# Sequence variants of a nanobody against a methyltransferase type 11 domain-containing protein

Target, a methyltransferase type 11 domain-containing protein: MKRILDVCCGSKMFYFNKNNPLVHFNDIRKLEEPLCDGRMLKIDPDTQWDFRHLPVPDNTYDMVVFDPPHLVKVGDNSWLAKKYGKLPPEWKPYLKQGFDECMRVLKPYGTLVFKWNETDIKQKELFEVLDTIPIFGDKGRGNKTYWFVFMKESEKE

Starting nanobody (VHH), numbered sequentially along the chain: QVQLQESGGGLVQAGGSLRLSCKASGILFSRNDVTWYRQAPGKERELVALITPRGRTFTVDSVKGRFTISRDNVQNTVYLEMNNLKPEDTAVYYCNAQPRSTYRLYWGQGTQVTVSS

Predicted complex (target, then binder):
């Protein structure tokens, strides 16, 4: 049974083992294209679900990794948009819906690991859109990349 | 257990106004993201407006300036005030609640809004 969902896995660049049996790799994209520097961009997920509508029951995973698109100011056909994806103009509800779906499919007290880059959208604005803040995280040195950690609560009512 | 009940829909002429209400039992809207969706015949359901537990609101561009979402915590009710209605606003409007503790989705049954030209 897969215990971890990565909803925007891309080329799986952060995985020491890209075949880790614990991880369900998802990305709406599936492609293999050369980059401008000659490297091949390969996005080969297990599923191509839209992270705003995950066909997964509530309380399924111990951990969700959420590395959504973070760019709005790039051309649709640029190598950056191809590598990282591009946010739609209505990015605020788009990210909010995605975050909420990630939290829905987490088990009680499950962990959401959120990767963000501030190239186009600052973390203050991101947290306002999510209307919550992470438990902890750090700032990447000099490159505006952050990892944030959130935990799903349990219902106490 | 949890019930969401929409009301306030109906037939209105273009340029007119309606106020939709969504009243909840079994949950507190002050602890939920509450969203109005709409679905026109033959189209996918789309988000219209959202209000968070902290009171932040988001409205899609197609209705911005015409629709306002708000919440009354005493009445446990969320509203959608719709002004300057257009025929393209014709749809079934659905209330959705998602508590911040579980993020489980709760849906109302919907209310029909019809805007005649």
């Amino acid at each position: 049974m897969k215990r971890i969902l990565d909803v925007c896995c891309g080329s799986k660049m952060f995985y020491f083992n890209k075949n880790n049996p614990l991880v369900h790799f998802n990305d709406i994209r599936k492609l293999e294209e050369p980059l401008c520097d000659g490297r091949m961009l390969k996005i080969d997920p297990d599923t191509q679900w839209d992270f705003r509508h995950l066909p997964v029951p509530d309380n399924t995973y111990d951990m969700v990794v959420f590395d959504p698109p973070h760019l709005v100011k790039v051309g649709d056909n640029s190598w950056l948009a191809k590598k990282y994806g591009k946010l739609p103009p209505e990015w605020k509800p788009y990210l909010k819906q995605g975050f909420d779906e990630c939290m829905r499919v987490l088990k009680p007290y499950g962990t959401l690991v959120f990767k963000w880059n501030e190239t186009d959208i600052k973390q203050k604005e991101l947290f306002e859109v999510l209307d919550t803040i992470p438990i902890f995280g750090d700032k990447g040195r000099g490159n505006k990349t952050y990892w944030f950690v959130f935990m799903k609560e349990s219902e106490k009512e | 257990q949890v019930q969401l009940q929409e009301s306030g829909g109906g037939l209105v002429q273009a340029g007119g106004s309606l106020r939709l209400s969504c009243k909840a039992s079994g949950i507190l809207f002050s602890r939920n993201d509450v969203t109005w969706y709409r679905q026109a015949p033959g189209k996918e359901r789309e988000l219209v407006a959202l209000i968070t537990p902290r009171g932040r609101t988001f409205t899609v561009d197609s209705v911005k300036g015409r629709f306002t979402i708000s919440r009354d915590n005493v009445q446990n009710t969320v509203y959608l005030e719709m002004n300057n209605l257009k025929p393209e606003d014709t749809a079934v409007y659905y209330c959705n609640a998602q508590p911040r503790s579980t993020y489980r989705l709760y849906w109302g049954q919907g209310t029909q809004v019809t805007v005649s030209s």

All structures and binding outcomes described here come from computation, not from experimental measurement.

(1) T52R replaces a threonine in the binder's CDR2 that hydrogen-bonds to and rests against target Asp131. The edit is predicted to impair binding, so the starting design remains the parent sequence. Arg52 hydrogen-bonds to the backbone of target Glu128 and Val129 but presses against target Lys96, while binder Arg56 loses its packing against Glu128 and its salt bridge with Asp131. Repulsion from Lys96 and the disturbance of neighboring contacts probably outweigh the new bonds.

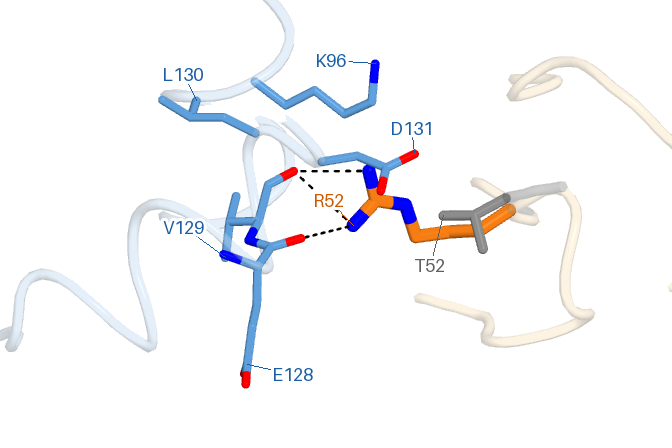
T52R near target Lys96, Glu128, Val129 and Asp131, with the old side chain in gray laid onto the new pose, the new one in orange and target residues in blue. These views use one predicted model apiece and draw its polar contacts as dashes; the text counts only contacts that most of the models share.

(2) D33V alters a CDR1 aspartate that forms a salt bridge with Lys96 on a target helix and lies near target Asp100. This variant is inferior by the score and is dropped. Val33 only grazes those residues, and binder Arg100 loses its salt bridge with target Asp131. Pairing with Lys96 appears to be worth more than relief from the nearby negative charge.

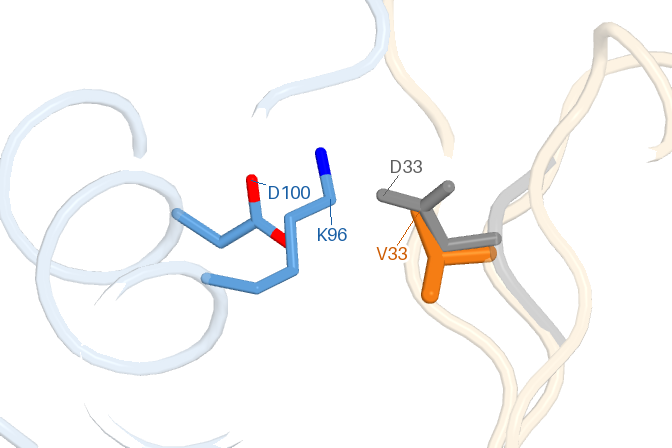
D33V beside target Lys96 and Asp100.

(3) R54Y acts on a CDR2 arginine that lies against target Asp131 and hydrogen-bonds to it through its own backbone. Predicted binding is essentially unchanged, and the parent sequence is retained. Tyr54 keeps the packing without the hydrogen bond, which suggests that neither that bond nor a positive charge is critical here.

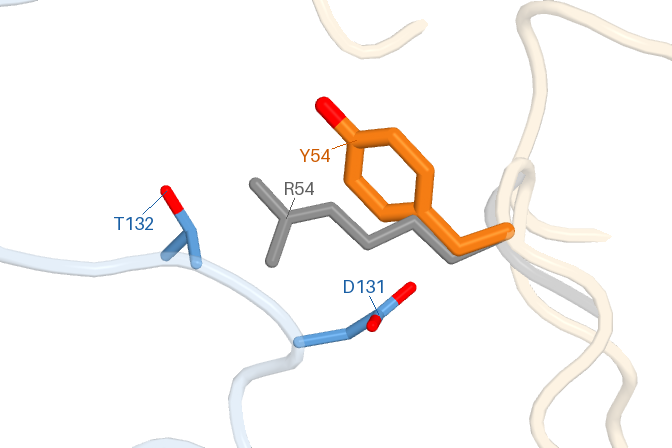
R54Y with target Asp131 and Thr132.

(4) R100K exchanges a CDR3 arginine that sits near target Lys96, forms a salt bridge with target Asp131 and hydrogen-bonds to that aspartate's backbone. The edit is expected to enhance affinity and enters the parent sequence. Lys100 remains near Lys96 but bonds to the backbone of target Leu130 instead. Binder Leu50 now packs against Lys96, binder Asp33 approaches the like-charged Asp131, and binder Thr52 loses its hydrogen bond. The slimmer lysine may fit this space better, although the contacts alone do not explain the gain.

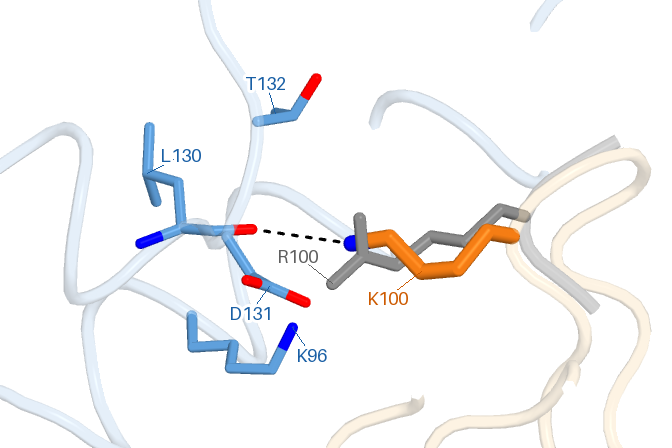
R100K among target Lys96, Leu130, Asp131 and Thr132.

(5) R31N/N32F changes adjacent CDR1 residues, neither of which touches the target consistently. The variant is superior by the score, and both edits are carried forward. Asn31 still makes no lasting contact, Phe32 just brushes target Glu157, and binder Lys100 gains packing against target Asp131. An indirect effect on loop shape is possible, but neither edit can be credited alone.

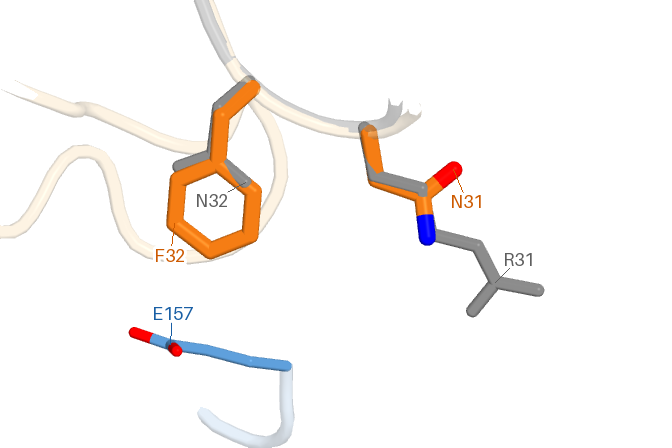
R31N/N32F with target Glu157.

(6) D33T substitutes the CDR1 aspartate that pairs with target Lys96 and now lies near target Asp100 and Asp131. It is expected to reduce affinity sharply and is not kept. The modelled complex is too uncertain to assign new contacts. Threonine is polar but uncharged, so loss of the salt bridge is again the likely cause, though this does not explain why it fares worse than valine did.

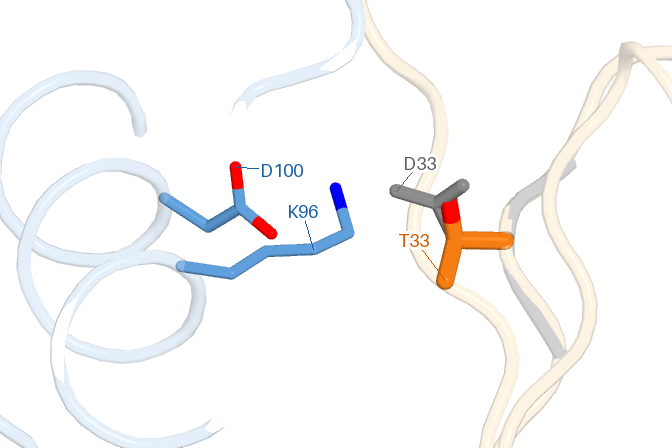
D33T laid onto the parent's pose, near target Lys96 and Asp100.

(7) P99A/Y103D edits CDR3, where Pro99 rests against target Glu157 and Tyr103 lies across the target's helical Asp100, Met103 and Arg104. The pair is predicted to impair binding severely and is discarded. No reliable binding arrangement emerges. Aspartate removes an aromatic surface and could repel target Asp100, while alanine may loosen the loop, but the effects cannot be separated.

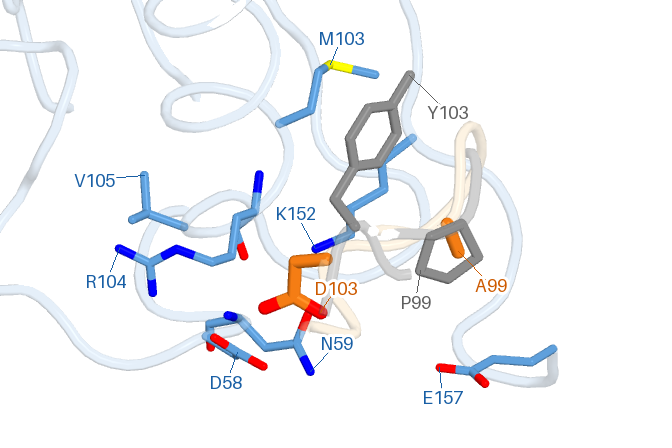
P99A/Y103D laid onto the parent's pose, with target Asp58, Met103, Arg104 and Glu157.

(8) V34M lengthens a CDR1 residue that has no persistent contact with the target. The score is about the same, and Val34 stays. Met34 does not engage the target either, and although binder Phe32 settles against target Glu157, this brings no evident benefit.

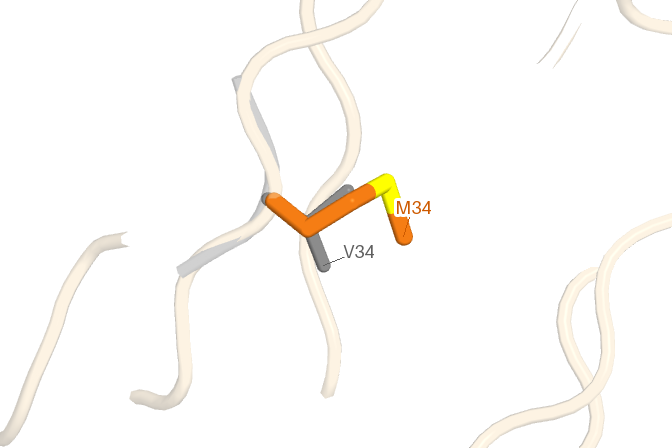
V34M, with no target residue close enough to be drawn.

(9) S101G/Y106R alters CDR3 opposite the target's C-terminal stretch. Ser101 lightly touches target Lys152, Glu153, Ser154, Lys156 and Glu157, while Tyr106 packs against and hydrogen-bonds to Glu157. By the score the variant is far inferior, and the parent sequence stands. The binder cannot be placed with confidence. Added flexibility from glycine, loss of the tyrosine ring, or both may be responsible, even though arginine could in principle pair with glutamate.

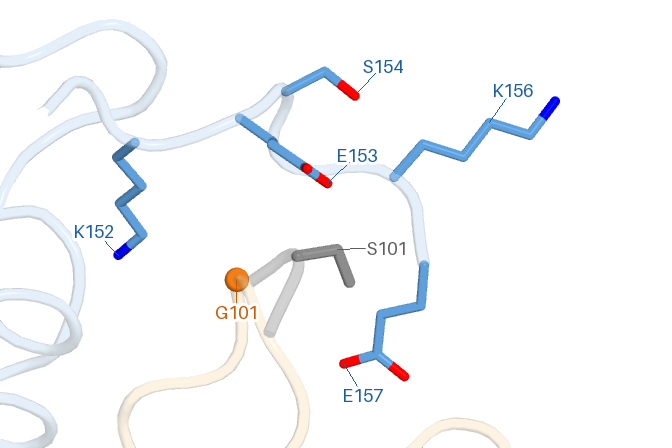
S101G laid onto the parent's pose, beside target Lys152, Glu153, Ser154, Lys156 and Glu157.

(10) R54K/P99L combines an edit at CDR2 Arg54, now only skimming target Asp131, with one at CDR3 Pro99, which packs against target Glu157. A large reduction in affinity is expected, and neither edit is adopted. Neither new residue holds a target contact. Binder Thr102 loses its packing against Glu157 and binder Tyr106 its hydrogen bond, while new salt bridges join binder Lys100 to target Asp100 and binder Arg104 to Glu157. The changes cluster in CDR3, hinting that proline maintains a loop shape for which these bridges do not compensate, but R54K may also contribute.

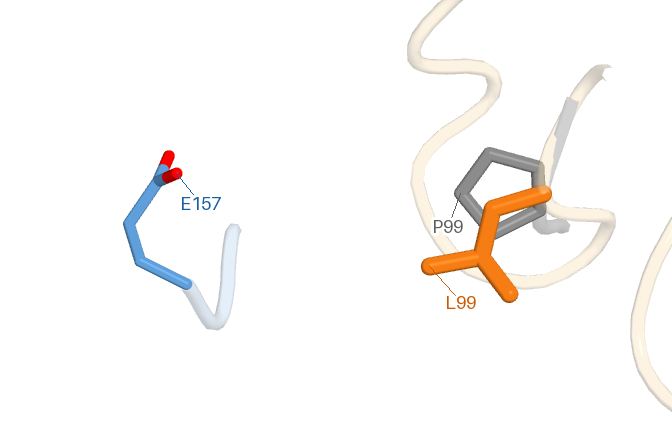
P99L near target Glu157.

(11) D33N/T52I replaces the CDR1 aspartate paired with target Lys96 and the CDR2 threonine lying against target Asp131. Binding is predicted to be strongly impaired, so the variant is set aside. Its modelled position is unreliable. Asparagine preserves the shape of aspartate without the charge, so the result fits a need for the Lys96 salt bridge, although a nonpolar isoleucine beside Asp131 could add to the loss.

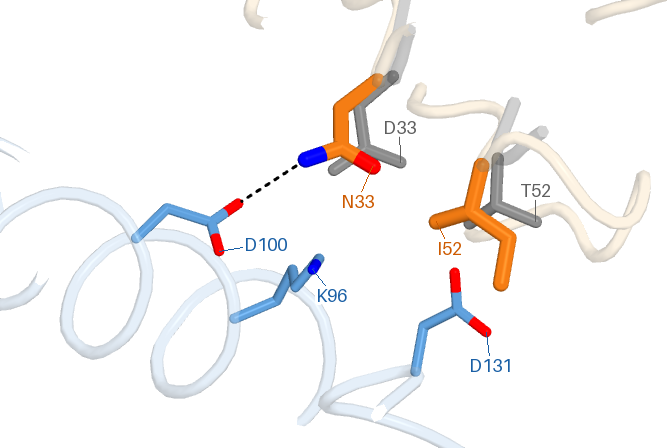
D33N/T52I with target Lys96, Asp100 and Asp131.

(12) L50Y/F58Y places tyrosines in CDR2, where Leu50 contacts target Lys96 and Phe58 contacts target Lys92 and Lys96. The variant is predicted to improve binding and becomes the parent sequence. Both rings reach target Pro93, with Tyr50 also against Lys96 and Tyr58 against Lys92. At target Asp131, binder Thr52 regains its hydrogen bond and binder Arg54 its packing, whereas framework Leu47 and Asp61 stop packing against target Gln97 and Glu90, respectively. The rings probably suit the flat proline and the hydrocarbon stems of the lysines, though the contribution of each edit is unknown.

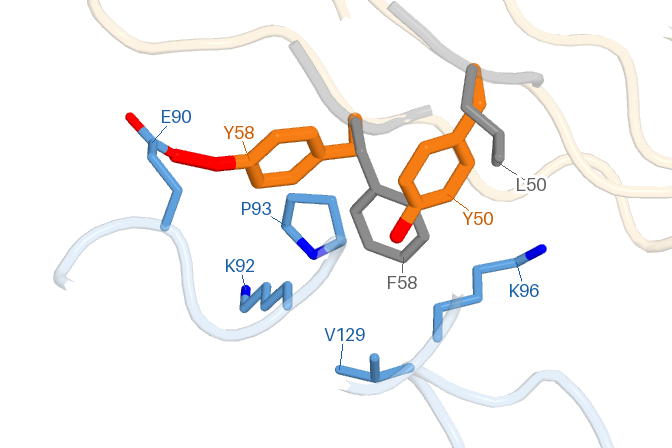
L50Y/F58Y alongside target Lys92, Pro93 and Lys96.

(13) Y106S shortens the CDR3 tyrosine that lies against and hydrogen-bonds to target Glu157. This edit alone is expected to reduce affinity greatly, and Tyr106 is retained. No dependable model of the complex results. Serine keeps a hydroxyl group but presumably lacks the reach and packing surface that the ring supplies.

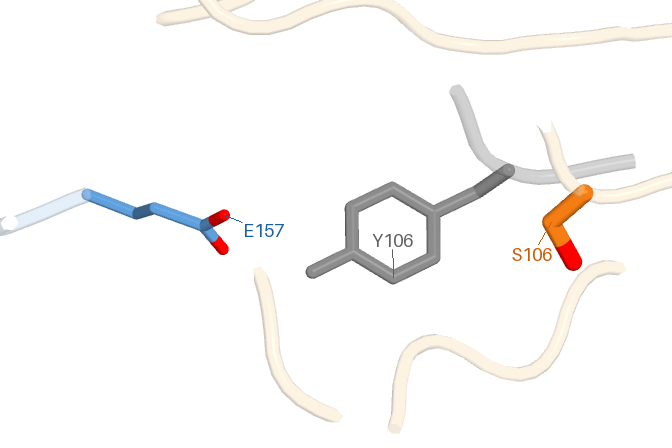
Y106S laid onto the parent's pose, near target Glu157.

(14) Y103S removes the CDR3 ring that covers target Asp100, Met103 and Arg104. The result is markedly inferior by the score and is not carried forward. Ser103 instead hydrogen-bonds to target Asp58 through its side chain and backbone. Binder Lys100 and Arg104 gain salt bridges with target Asp100 and Glu157, respectively, and the backbone of binder Ser101 bonds to target Lys152. However, framework Tyr37 loses its hydrogen bond to target Gln97, and binder Pro99 its packing against Glu157. The added polar contacts apparently cannot replace aromatic packing on the helix.

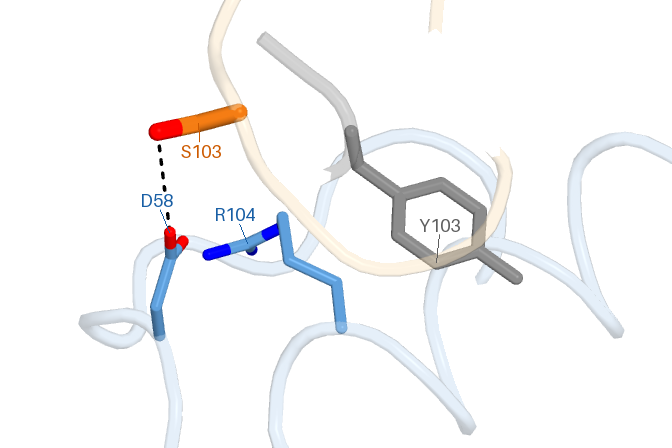
Y103S with target Asp58 and Arg104, the old binder laid onto the new pose.

(15) S101N/Y106K changes CDR3 Ser101, now hydrogen-bonded to the backbone of target Lys156, together with Tyr106, which packs against and bonds to target Glu157. The prediction is severely impaired binding, leaving the parent sequence unchanged. New contacts cannot be read from the uncertain structure. Losing the tyrosine may be sufficient, as in variant 13, but an effect of Asn101 is not excluded.

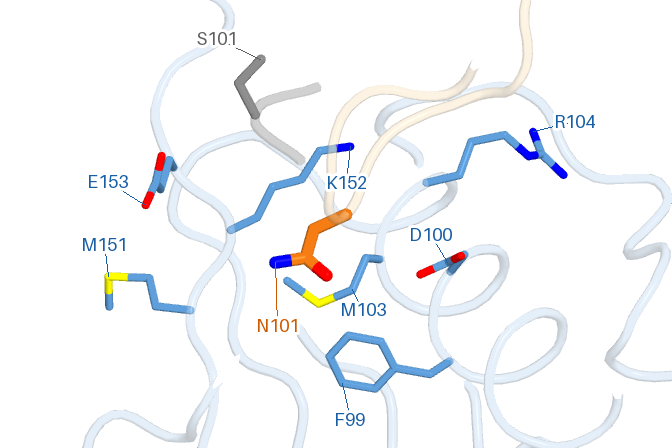
S101N laid onto the parent's pose, with target Met103, Arg104, Lys152 and Glu153.

(16) K100A truncates the CDR3 lysine that bonds to the backbone of target Leu130, packs against target Asp131 and sits near target Lys96. Affinity is expected to fall steeply, and Lys100 stays. The variant finds no well-defined placement on the target. Alanine would relieve repulsion from Lys96, but it probably cannot reach the Leu130–Asp131 segment, where lysine and arginine both donate to the backbone.

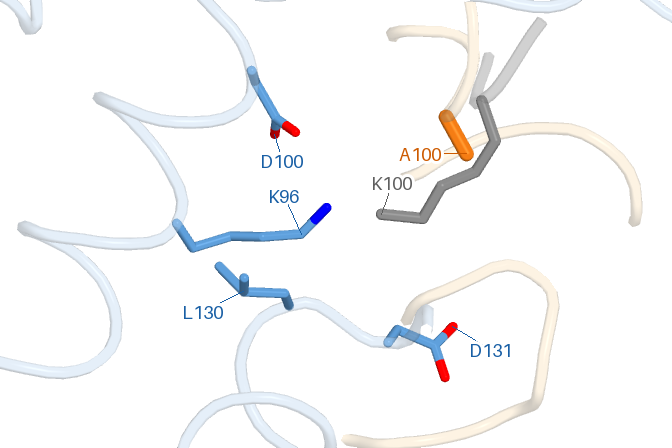
K100A among target Lys96, Asp100, Leu130 and Asp131.

(17) Y50L/P99L reverts CDR2 Tyr50, which lies on target Pro93 and Lys96, and replaces CDR3 Pro99, which contacts target Glu157. The variant is far inferior by the score and is rejected. Leu50 retains only Lys96, and Leu99 makes no stable contact. Binder Thr52 and Arg54 lose their hold on target Asp131, while framework Leu47 returns to target Gln97. Partial reversal of the contacts gained in variant 12 and a reshaped CDR3 are both plausible causes.

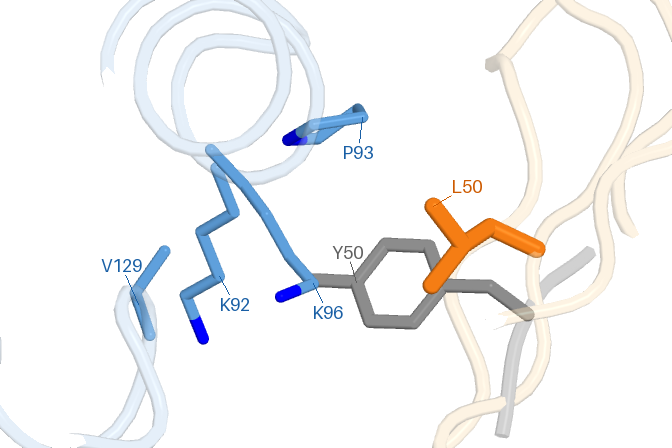
Y50L near target Lys92, Pro93, Lys96 and Val129.

The best design overall is variant 12, which carries R31N/N32F/L50Y/F58Y/R100K. It is far superior to the starting design by the score, and its interface is predicted with confidence.

Final sequence: QVQLQESGGGLVQAGGSLRLSCKASGILFSNFDVTWYRQAPGKERELVAYITPRGRTYTVDSVKGRFTISRDNVQNTVYLEMNNLKPEDTAVYYCNAQPKSTYRLYWGQGTQVTVSS

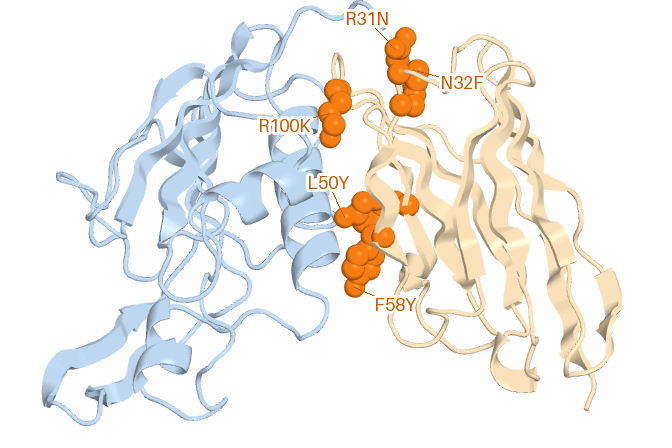
The whole final complex, with the target in pale blue, the binder in pale orange and side chains that differ from the start as orange spheres.

The predictions favor a binder that lays aromatic rings along the target helix from Lys92 to Arg104: Tyr50 and Tyr58 together around target Pro93, and Tyr103 over target Asp100, Met103 and Arg104. They also favor a negative charge at binder position 33 to pair with target Lys96. At binder position 100, a long hydrogen-bond donor is preferred for reaching target Leu130 and Asp131, with lysine ahead of arginine. Nearby, the binder's small, polar Thr52 and its Arg56 engage Asp131. Binder Tyr106 holds target Glu157, accompanied by Pro99 and Thr102, although the proline was only ever changed alongside another edit. The binder's Asn31 and Phe32 are favored as a pair, for unclear reasons, while Met34 and Tyr54 are merely tolerated.

In the binder, the predictions argue against neutralizing Asp33, placing arginine at position 52, truncating Lys100, or trading Tyr103 or Tyr106 for small polar residues. Charged replacements of those tyrosines and changes to Pro99 also warrant caution, since every combination containing them scores far worse. New salt bridges are not predicted to make up for lost CDR3 packing.